# Fitting a helical minibinder to OBP9

The starting design is an 88-residue minibinder with three helices and a C-terminal tail. Its target is OBP9, an odorant-binding protein from hoverflies (Syrphini).

Target sequence: MKIYIILALVALTSAAEWKRKTMDEWSQIHRACDQRYKVSEELIEKAKVEKYPPKEVFEVALCVLRDSEVWNDATGFSVDRLMISMNTVATRGNINKKFLRDTLESCADNNSDGSTPLDWAYRCFKCFKDNEKFFKVLREARFFDEQSSDYVDSKE

Starting binder sequence: SDEELEELMEEFEEMIEEMKEMVEESESLDEDDKEFMMDLLDEMEEAAKEAMEDEDVDEEEVKNLIQDLMFLLNFLGIFFFGPVAAPQ

Predicted structure:
Amino acid sequence: MKIYIILALVALTSAAEWKRKTMDEWSQIHRACDQRYKVSEELIEKAKVEKYPPKEVFEVALCVLRDSEVWNDATGFSVDRLMISMNTVATRGNINKKFLRDTLESCADNNSDGSTPLDWAYRCFKCFKDNEKFFKVLREARFFDEQSSDYVDSKE
Amino acid sequence: SDEELEELMEEFEEMIEEMKEMVEESESLDEDDKEFMMDLLDEMEEAAKEAMEDEDVDEEEVKNLIQDLMFLLNFLGIFFFGPVAAPQ
């Protein structure tokens, strides 16, 4: 009895700890998504010059976000998993993690309007791209520089 | 191994160069944003090089750093350029 309870607790803890994809997994996901959607060169060229890529181009991004498990069609962007994915960089860059999380949460809406997954993800993406606070966090980061004190970690 | 780490660093440097080309070719970024991105990309590459040369940082820590920097590059590519404009 007691050993089964311990094993169940270990299993639950392991299932609760999500890990980002490795670079090999990430590369396989990108390749598979590129092959699945095969966006024309004309649309790729439009994506290079327009503020937002055409939605057909963004479908490739959504495929990658789904398969990397940071997006789910029922629940949206996972800020928790984005924070996990950026943890080492945020720590070593002395980025304020609360500020980063709050910034990511400002754009990861809950789809109260009932949009399709594509429209929902596209809306979030445009919010991220336009987010002045997100760029401010990256601008003030100094990788491996202890003097990036303007964004002092309030809880760590 | 040293060989595995050097291959990872070479892949990272290629990703950095591809991102720099996309930044320079972008028509959606103004000059201040381009300068910021170029500086950020240089800092990321220098951070990886310093970690590889630091005898106090073990090989696994350097590998984890480079992989997390590669993730950040991919994420920045999505948010700045869209994934098809990101490095292939």
């Amino acid at each position: 009895m007691k050993i089964y309870i311990i094993l169940a607790l270990v299993a639950l803890t392991s299932a609760a700890e999500w890990k980002r994809k490795t670079m090999d997994e990430w590369s396989q996901i990108h390749r598979a998504c590129d092959q699945r959607y095969k966006v024309s060169e004309e649309l790729i060229e439009k994506a290079k010059v327009e503020k937002y890529p055409p939605k057909e181009v963004f479908e490739v991004a959504l495929c990658v976000l789904r398969d990397s498990e940071v997006w789910n069609d029922a629940t949206g962007f996972s800020v928790d998993r984005l924070m996990i994915s950026m943890n080492t960089v945020a720590t070593r860059g002395n980025i304020n993690k609360k500020f980063l999380r709050d910034t990511l949460e400002s754009c990861a809406d809950n789809n109260s309007d009932g949009s399709t997954p594509l429209d929902w993800a596209y809306r979030c993406f445009k919010c991220f791209k336009d987010n002045e606070k997100f760029f401010k966090v990256l601008r003030e980061a100094r990788f491996f520089d202890e003097q990036s004190s303007d964004y002092v970690d309030s809880k760590e | 191994s040293d060989e595995e780490l050097e291959e990872l660093m070479e892949e990272f440097e290629e990703m950095i160069e591809e991102m720099k080309e996309m930044v320079e070719e972008s028509e959606s970024l103004d000059e201040d944003d381009k300068e910021f991105m170029m500086d950020l990309l240089d800092e990321m590459e220098e951070a990886a090089k310093e970690a590889m040369e630091d005898e106090d940082v073990d090989e696994e820590e350097v590998k984890n750093l480079i992989q997390d920097l590669m993730f950040l590059l991919n994420f920045l590519g999505i948010f700045f350029f869209g994934p098809v404009a990101a490095p292939q």

Helix 3 supplies most of the interface. Its Phe71, Phe75, Phe79 and Phe80 meet a hydrophobic stretch of the target that includes Trp26, Leu82, Phe125, Phe128, Phe134 and Phe135, while its Asp68 forms a salt bridge with target Arg20. Helix 1 touches target Met23, helix 2 rests against target Leu138 and Arg139, and the tail reaches target Val60 and Ala61.

All structures here are computed, and each effect on binding is judged from the modelled interface rather than measured. Every mutant is made from the best design so far and compared with it.

## The faces of the three helices

L40Y leaves predicted affinity about the same. Leu40, in helix 2, has no steady target contact, whereas tyrosine reaches target Phe143 and Phe144. Aromatic rings make plausible partners, but this pairing brings no net gain, and the mutation is not kept.

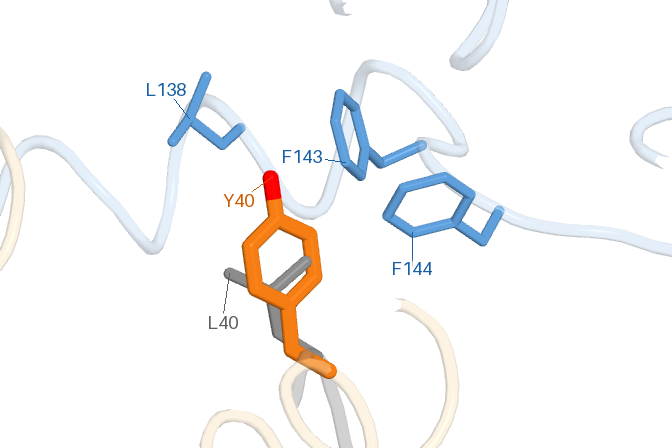
L40Y near target Leu138, Phe143 and Phe144, with the old side chain gray, the new one orange and target residues blue. Throughout, dashed lines are the polar contacts of just the one model drawn; the discussion ignores those that don't recur across predictions.

The predicted effect of E11L is neutral. Glu11, in helix 1, only grazes target Met23 and Ser27, and leucine settles against Met23. Although a nonpolar side chain suits methionine, the contact apparently adds little, so the starting design remains the best so far.

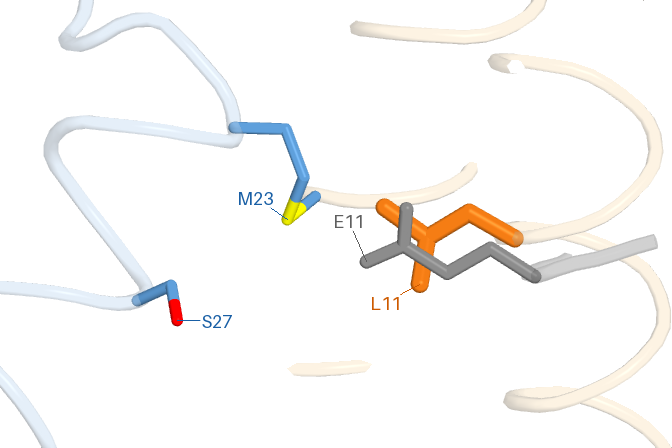
E11L beside target Met23 and Ser27.

The mutant L65F/V84P/A85L has much higher predicted affinity. In helix 3, Leu65 touches target Arg92 and Phe144; phenylalanine keeps Arg92 and exchanges Phe144 for Thr88 and Val89. In the tail, Val84 lies against target Ile44, while proline sits among target His30, Val60, Ala61 and Val64. Leu85 brushes target His30, where alanine had no steady contact.

The broader phenylalanine and the rigid proline plausibly fit these partly nonpolar surfaces better, but this comparison cannot divide the credit. All three mutations are carried forward in the new best design so far.

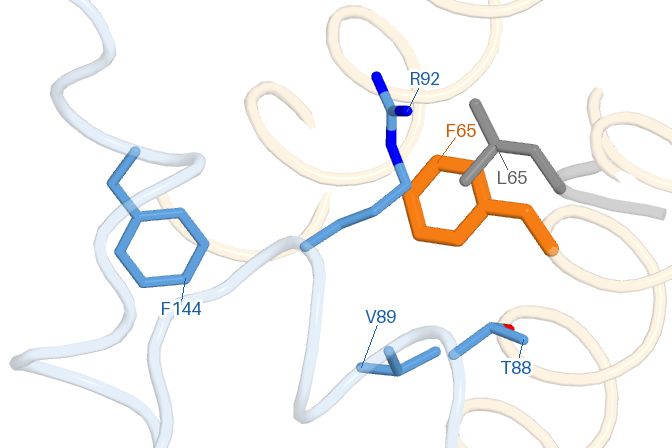
L65F with target Thr88, Val89, Arg92 and Phe144.

## The loop, the tail and the start of helix 3

Predicted affinity is lower for S26I/S28V/E50D. In the loop after helix 1, position 26 only skims target Lys48 as either serine or isoleucine, while Val28 turns serine's faint contacts into packing against target Glu50 and Lys51. Binder position 50, in helix 2, has no steady contact before or after. Branched nonpolar residues may suit this charged edge poorly, though no single mutation can be blamed. The mutant is set aside.

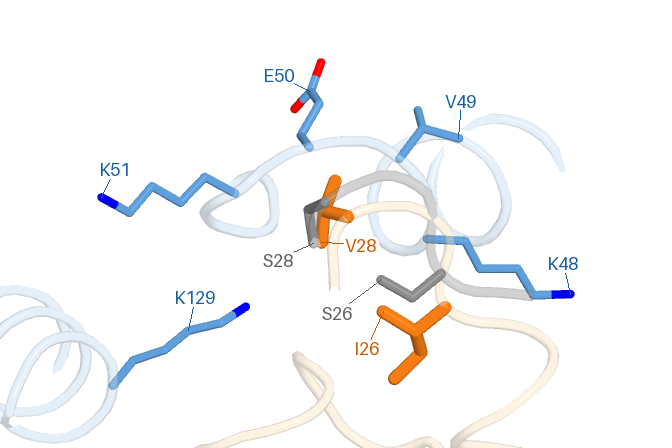
S26I and S28V near target Lys48, Val49, Glu50, Lys51 and Lys129.

The reversion F65L has a negative predicted effect. Leucine retains target Arg92 but loses Thr88 and Val89, suggesting that the larger ring is needed to span this patch. This isolates position 65 as a contributor in the current design, and Phe65 stays.

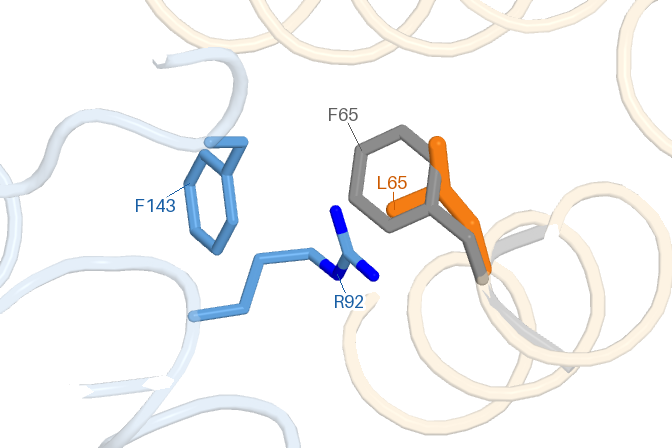
F65L near target Arg92 and Phe143, with the old binder laid onto the new pose.

With Q88M, predicted affinity is lower. The binder's terminal glutamine hardly reaches target Ser27, whereas methionine lies against Ser27 and His30. Elsewhere, binder Phe75 loses target Phe128 and binder Glu11 loses target Met23. A new contact at the tail's tip may not repay those losses, and Gln88 is retained.

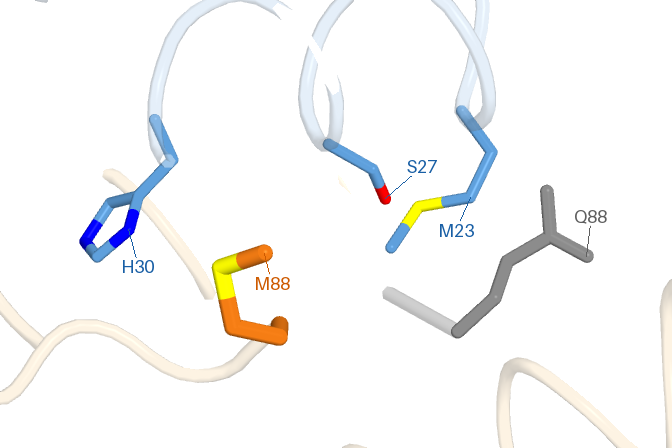
Q88M near target Met23, Ser27 and His30, with the old binder laid onto the new pose.

E27M makes no appreciable difference to predicted affinity. Both glutamate and methionine touch target Val49 from the loop and make a backbone-to-backbone hydrogen bond with target Lys48. That bond needs no particular side-chain charge, which may explain the tolerance. Glu27 stays.

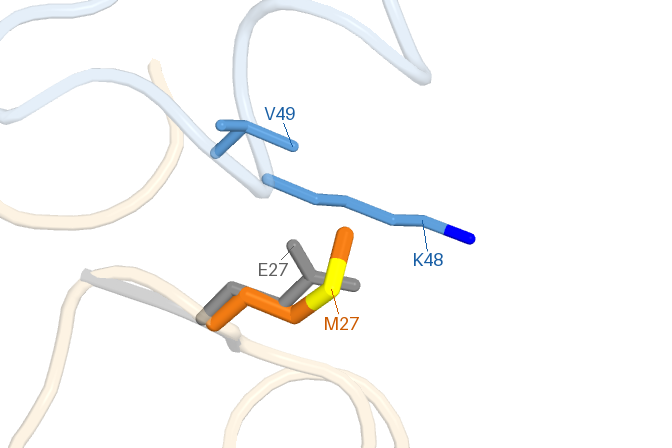
E27M beside target Lys48 and Val49.

For N64E, the predicted effect is neutral. Asn64, in helix 3, rests against target Arg20, while glutamate makes only marginal contact with Arg20 and Thr88. An acid near arginine could form a salt bridge, but none appears in the model, and the mutation is not adopted.

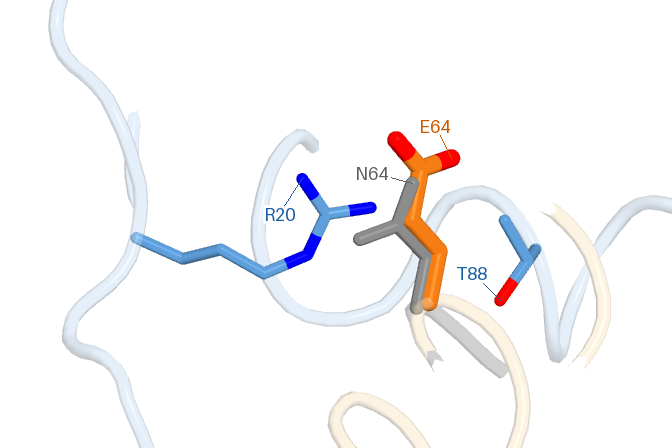
N64E near target Arg20 and Thr88.

P84Y gives lower predicted affinity. Proline nestles among target His30, Val60, Ala61 and Val64. Tyrosine leaves that site to lie against target Ile44 and Ala47, hydrogen-bonding to the Ile44 backbone. The compact proline probably fits a recess that cannot take tyrosine, and it may also stiffen the tail. Pro84 is kept.

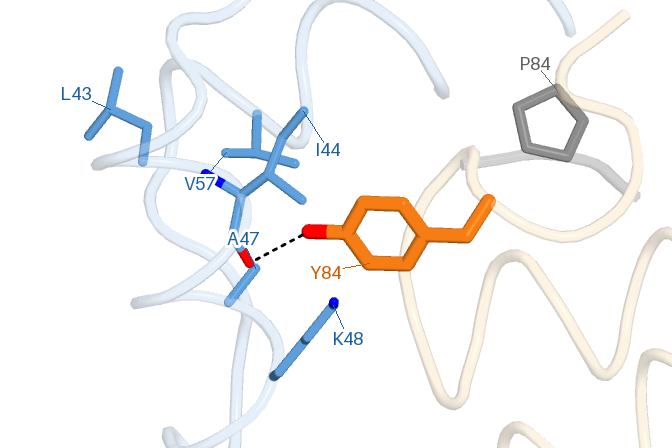
P84Y near target Leu43, Ile44, Ala47, Lys48 and Val57, with the old binder laid onto the new pose.

The predicted effect of S26E/F81Q/P83V is negative. Glu26 gains a salt bridge with target Lys129 that serine cannot make. At the end of helix 3, however, Gln81 keeps only Pro53 of phenylalanine's light contacts with target Ala47, Pro53 and Val57, and Val83 holds target Val57 more loosely than proline does. Binder Ile78, Phe75 and Phe79 also each lose an aromatic partner. Looser packing may outweigh the new charge pair, and none of these mutations is retained.

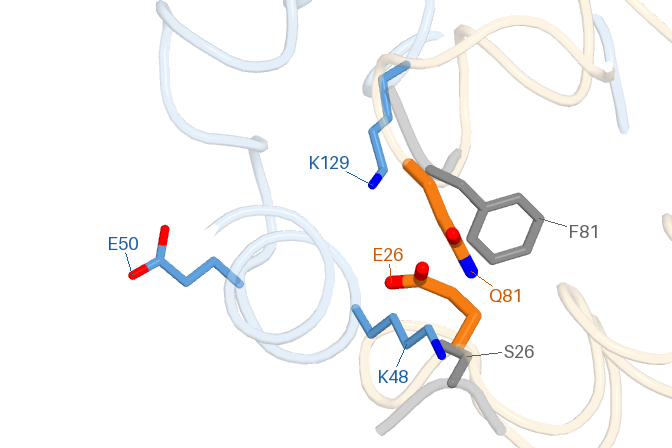
F81Q and S26E, with target Lys48, Glu50 and Lys129.

Predicted affinity is lower with P87R. The tail's Pro87 leans on target His30, while arginine finds no steady partner. Replacing a rigid ring with a long, flexible side chain may free the tail from the surface, so Pro87 remains.

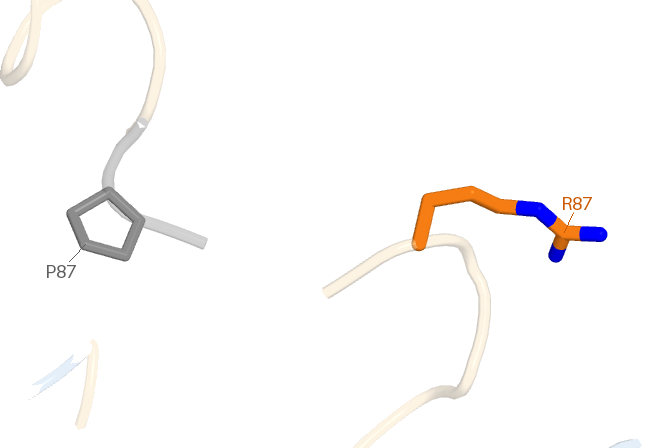
P87R, with the old binder laid onto the new pose and no target residue close enough to be drawn.

## Helix 3 and its surroundings

F80L has a negative predicted effect. Phe80 lies against target Lys129 and Phe135. Leucine preserves the Phe135 contact and a backbone hydrogen bond to Lys129, but no longer packs against the lysine. The broad ring seems better able to cover both neighbours, and it is kept.

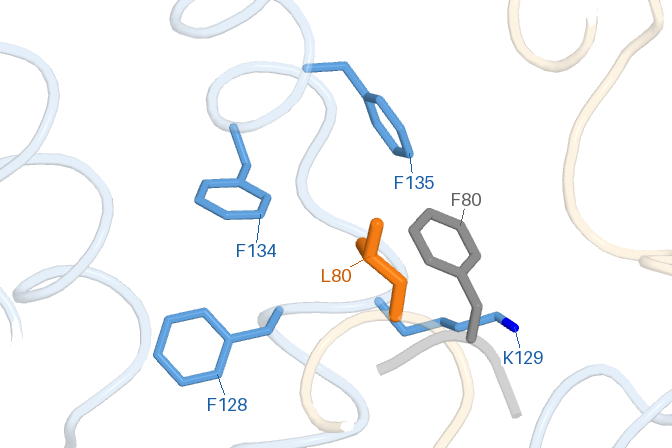
F80L among target Phe128, Lys129, Phe134 and Phe135.

For E27Y/A47R/D68N, predicted affinity is much lower. Tyr27 still touches target Val49 but loses the backbone bond to target Lys48. In helix 2, Ala47 sits against target Phe143; arginine instead reaches target Phe144 and Ser148 and hydrogen-bonds to the backbone of target Phe143 and Gln147. Asn68 retains hydrogen bonds to target Arg20 and Thr88, but lacks aspartate's salt bridge with Arg20 and its contact with target Ser85.

The lost charge pair is a plausible cause, although the other mutations could contribute. The best design so far is unchanged.

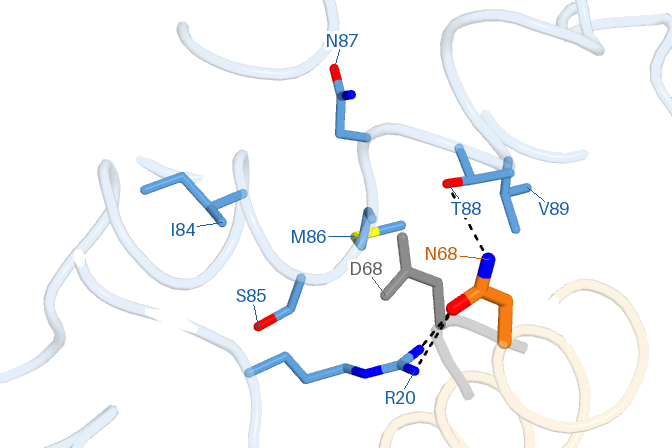
D68N with target Arg20, Ser85, Thr88 and neighbouring residues.

N74Q gives higher predicted affinity. Asn74, in helix 3, falls just short of firm contact with target Trp26 and His30. Glutamine lies against the tryptophan and hydrogen-bonds to the histidine, probably because an extra methylene carries the same amide farther. The backbones of binder Pro87 and Gln88 also gain hydrogen bonds to target Ser27. This mutant becomes the best design so far.

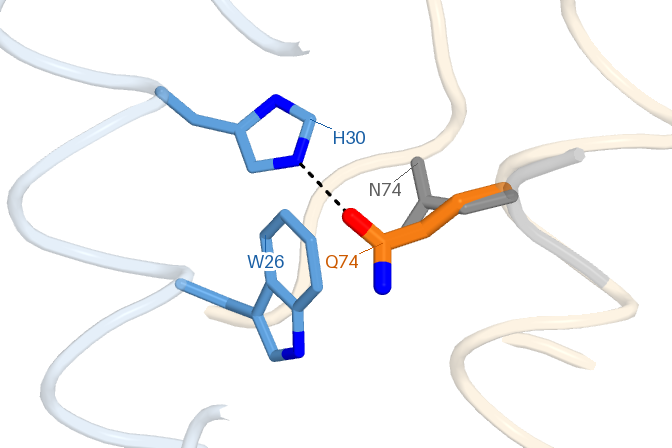
N74Q beside target Trp26 and His30.

The predicted effect of F79R is strongly negative. Phe79 sits among target Phe125, Phe128, Lys129, Phe134 and Phe135. Arginine loses Phe125 and adds hydrogen bonds to the backbone of target Phe128, Lys129 and Asn131. These probably cannot repay the cost of placing a positive charge among aromatic rings and beside a lysine. The mutation is discarded.

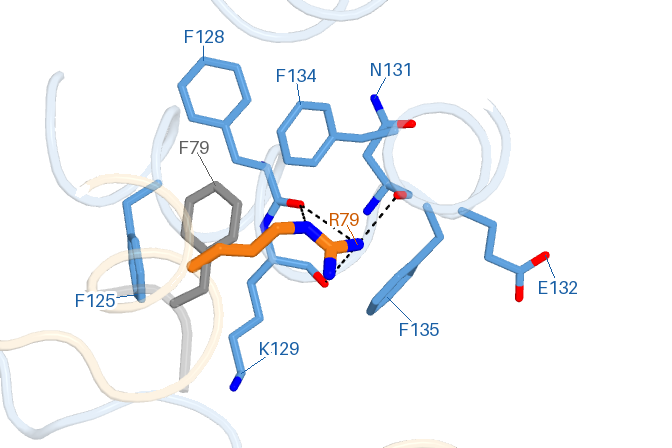
F79R among target Phe125, Phe128, Lys129, Asn131, Phe134 and Phe135.

With F79V, predicted affinity is higher. Valine keeps target Phe125, Phe128 and Lys129, while giving up Phe134, Phe135 and the backbone bond to Lys129. Binder Phe75 now reaches target Phe77, and binder Gln67 meets target Thr22. Taken with the arginine result, this suggests a site that favors a nonpolar residue but is somewhat crowded by phenylalanine. Val79 joins the best design so far.

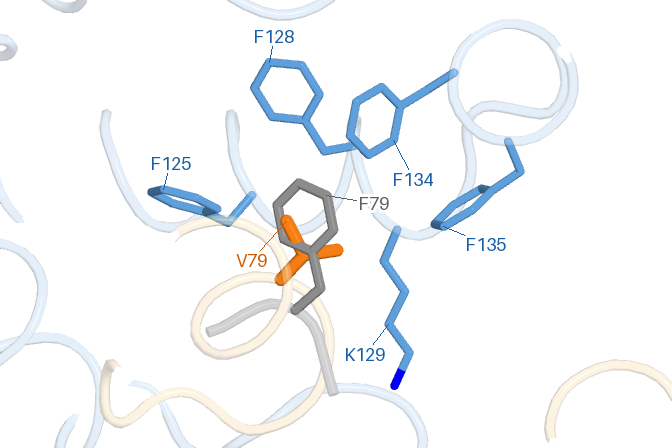
F79V among target Phe125, Phe128, Lys129, Phe134 and Phe135.

## The flank of helix 2

L40F leaves predicted affinity essentially unchanged. Leu40 now touches target Leu138, and phenylalanine does the same. As with tyrosine earlier, extra aromatic bulk seems to be tolerated without reward, so leucine stays.

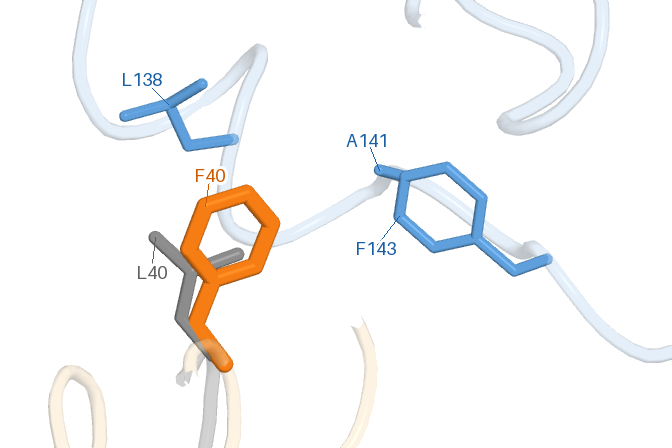
L40F near target Leu138, Ala141 and Phe143.

The predicted effect of E50N is neutral. Binder Glu50 and its replacement both rest against target Phe144, a contact that apparently does not depend on the negative charge. The mutation is not kept.

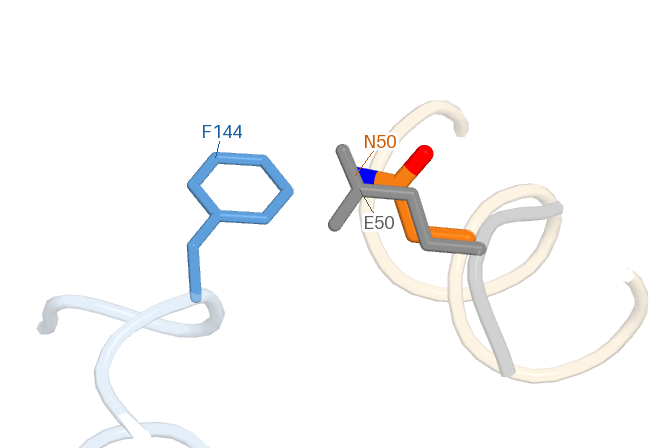
E50N beside target Phe144.

## The interface as a whole

The best design overall carries L65F/N74Q/F79V/V84P/A85L. Its interface is confidently modelled, and its predicted affinity is much higher than that of the starting design.

Final binder sequence: SDEELEELMEEFEEMIEEMKEMVEESESLDEDDKEFMMDLLDEMEEAAKEAMEDEDVDEEEVKNFIQDLMFLLQFLGIVFFGPPLAPQ

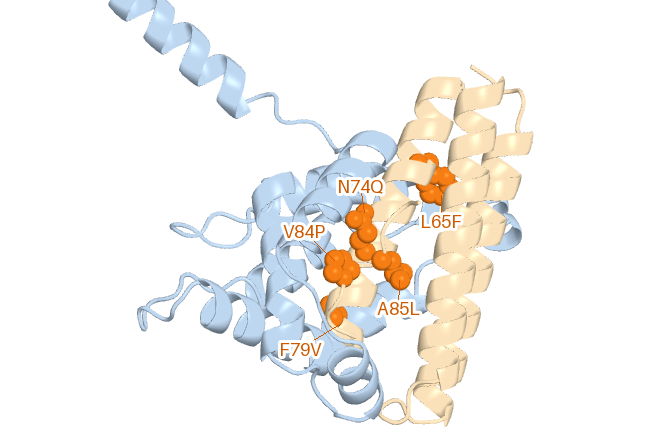
The final complex, with the target pale blue, the binder pale orange and side chains that differ from the start shown as orange spheres.

The predictions favor a largely nonpolar helix 3 with side chains sized to each site: phenylalanine at binder position 65 over target Thr88, Val89 and Arg92, a compact valine at 79 against target Phe125 and Phe128, and phenylalanine at 80 against target Lys129 and Phe135. Binder Phe71, Phe75 and Ile78 complete this modelled core, though they were never varied.

Around the core, the predictions favor glutamine at binder position 74 to reach target Trp26 and His30, and prolines at 84 and 87 to seat the tail. Binder Asp68 also appears worth keeping for its salt bridge with target Arg20, although it was never changed alone. Binder positions 11, 27, 40, 50 and 64 accept the single mutations tried without predicted gain.

The choices to avoid, on these predictions, are arginine at 79 or 87, leucine at 65 or 80, tyrosine at 84 and methionine at 88. Extra hydrogen bonds or salt bridges appear to be of little use when they come at the expense of a close nonpolar fit.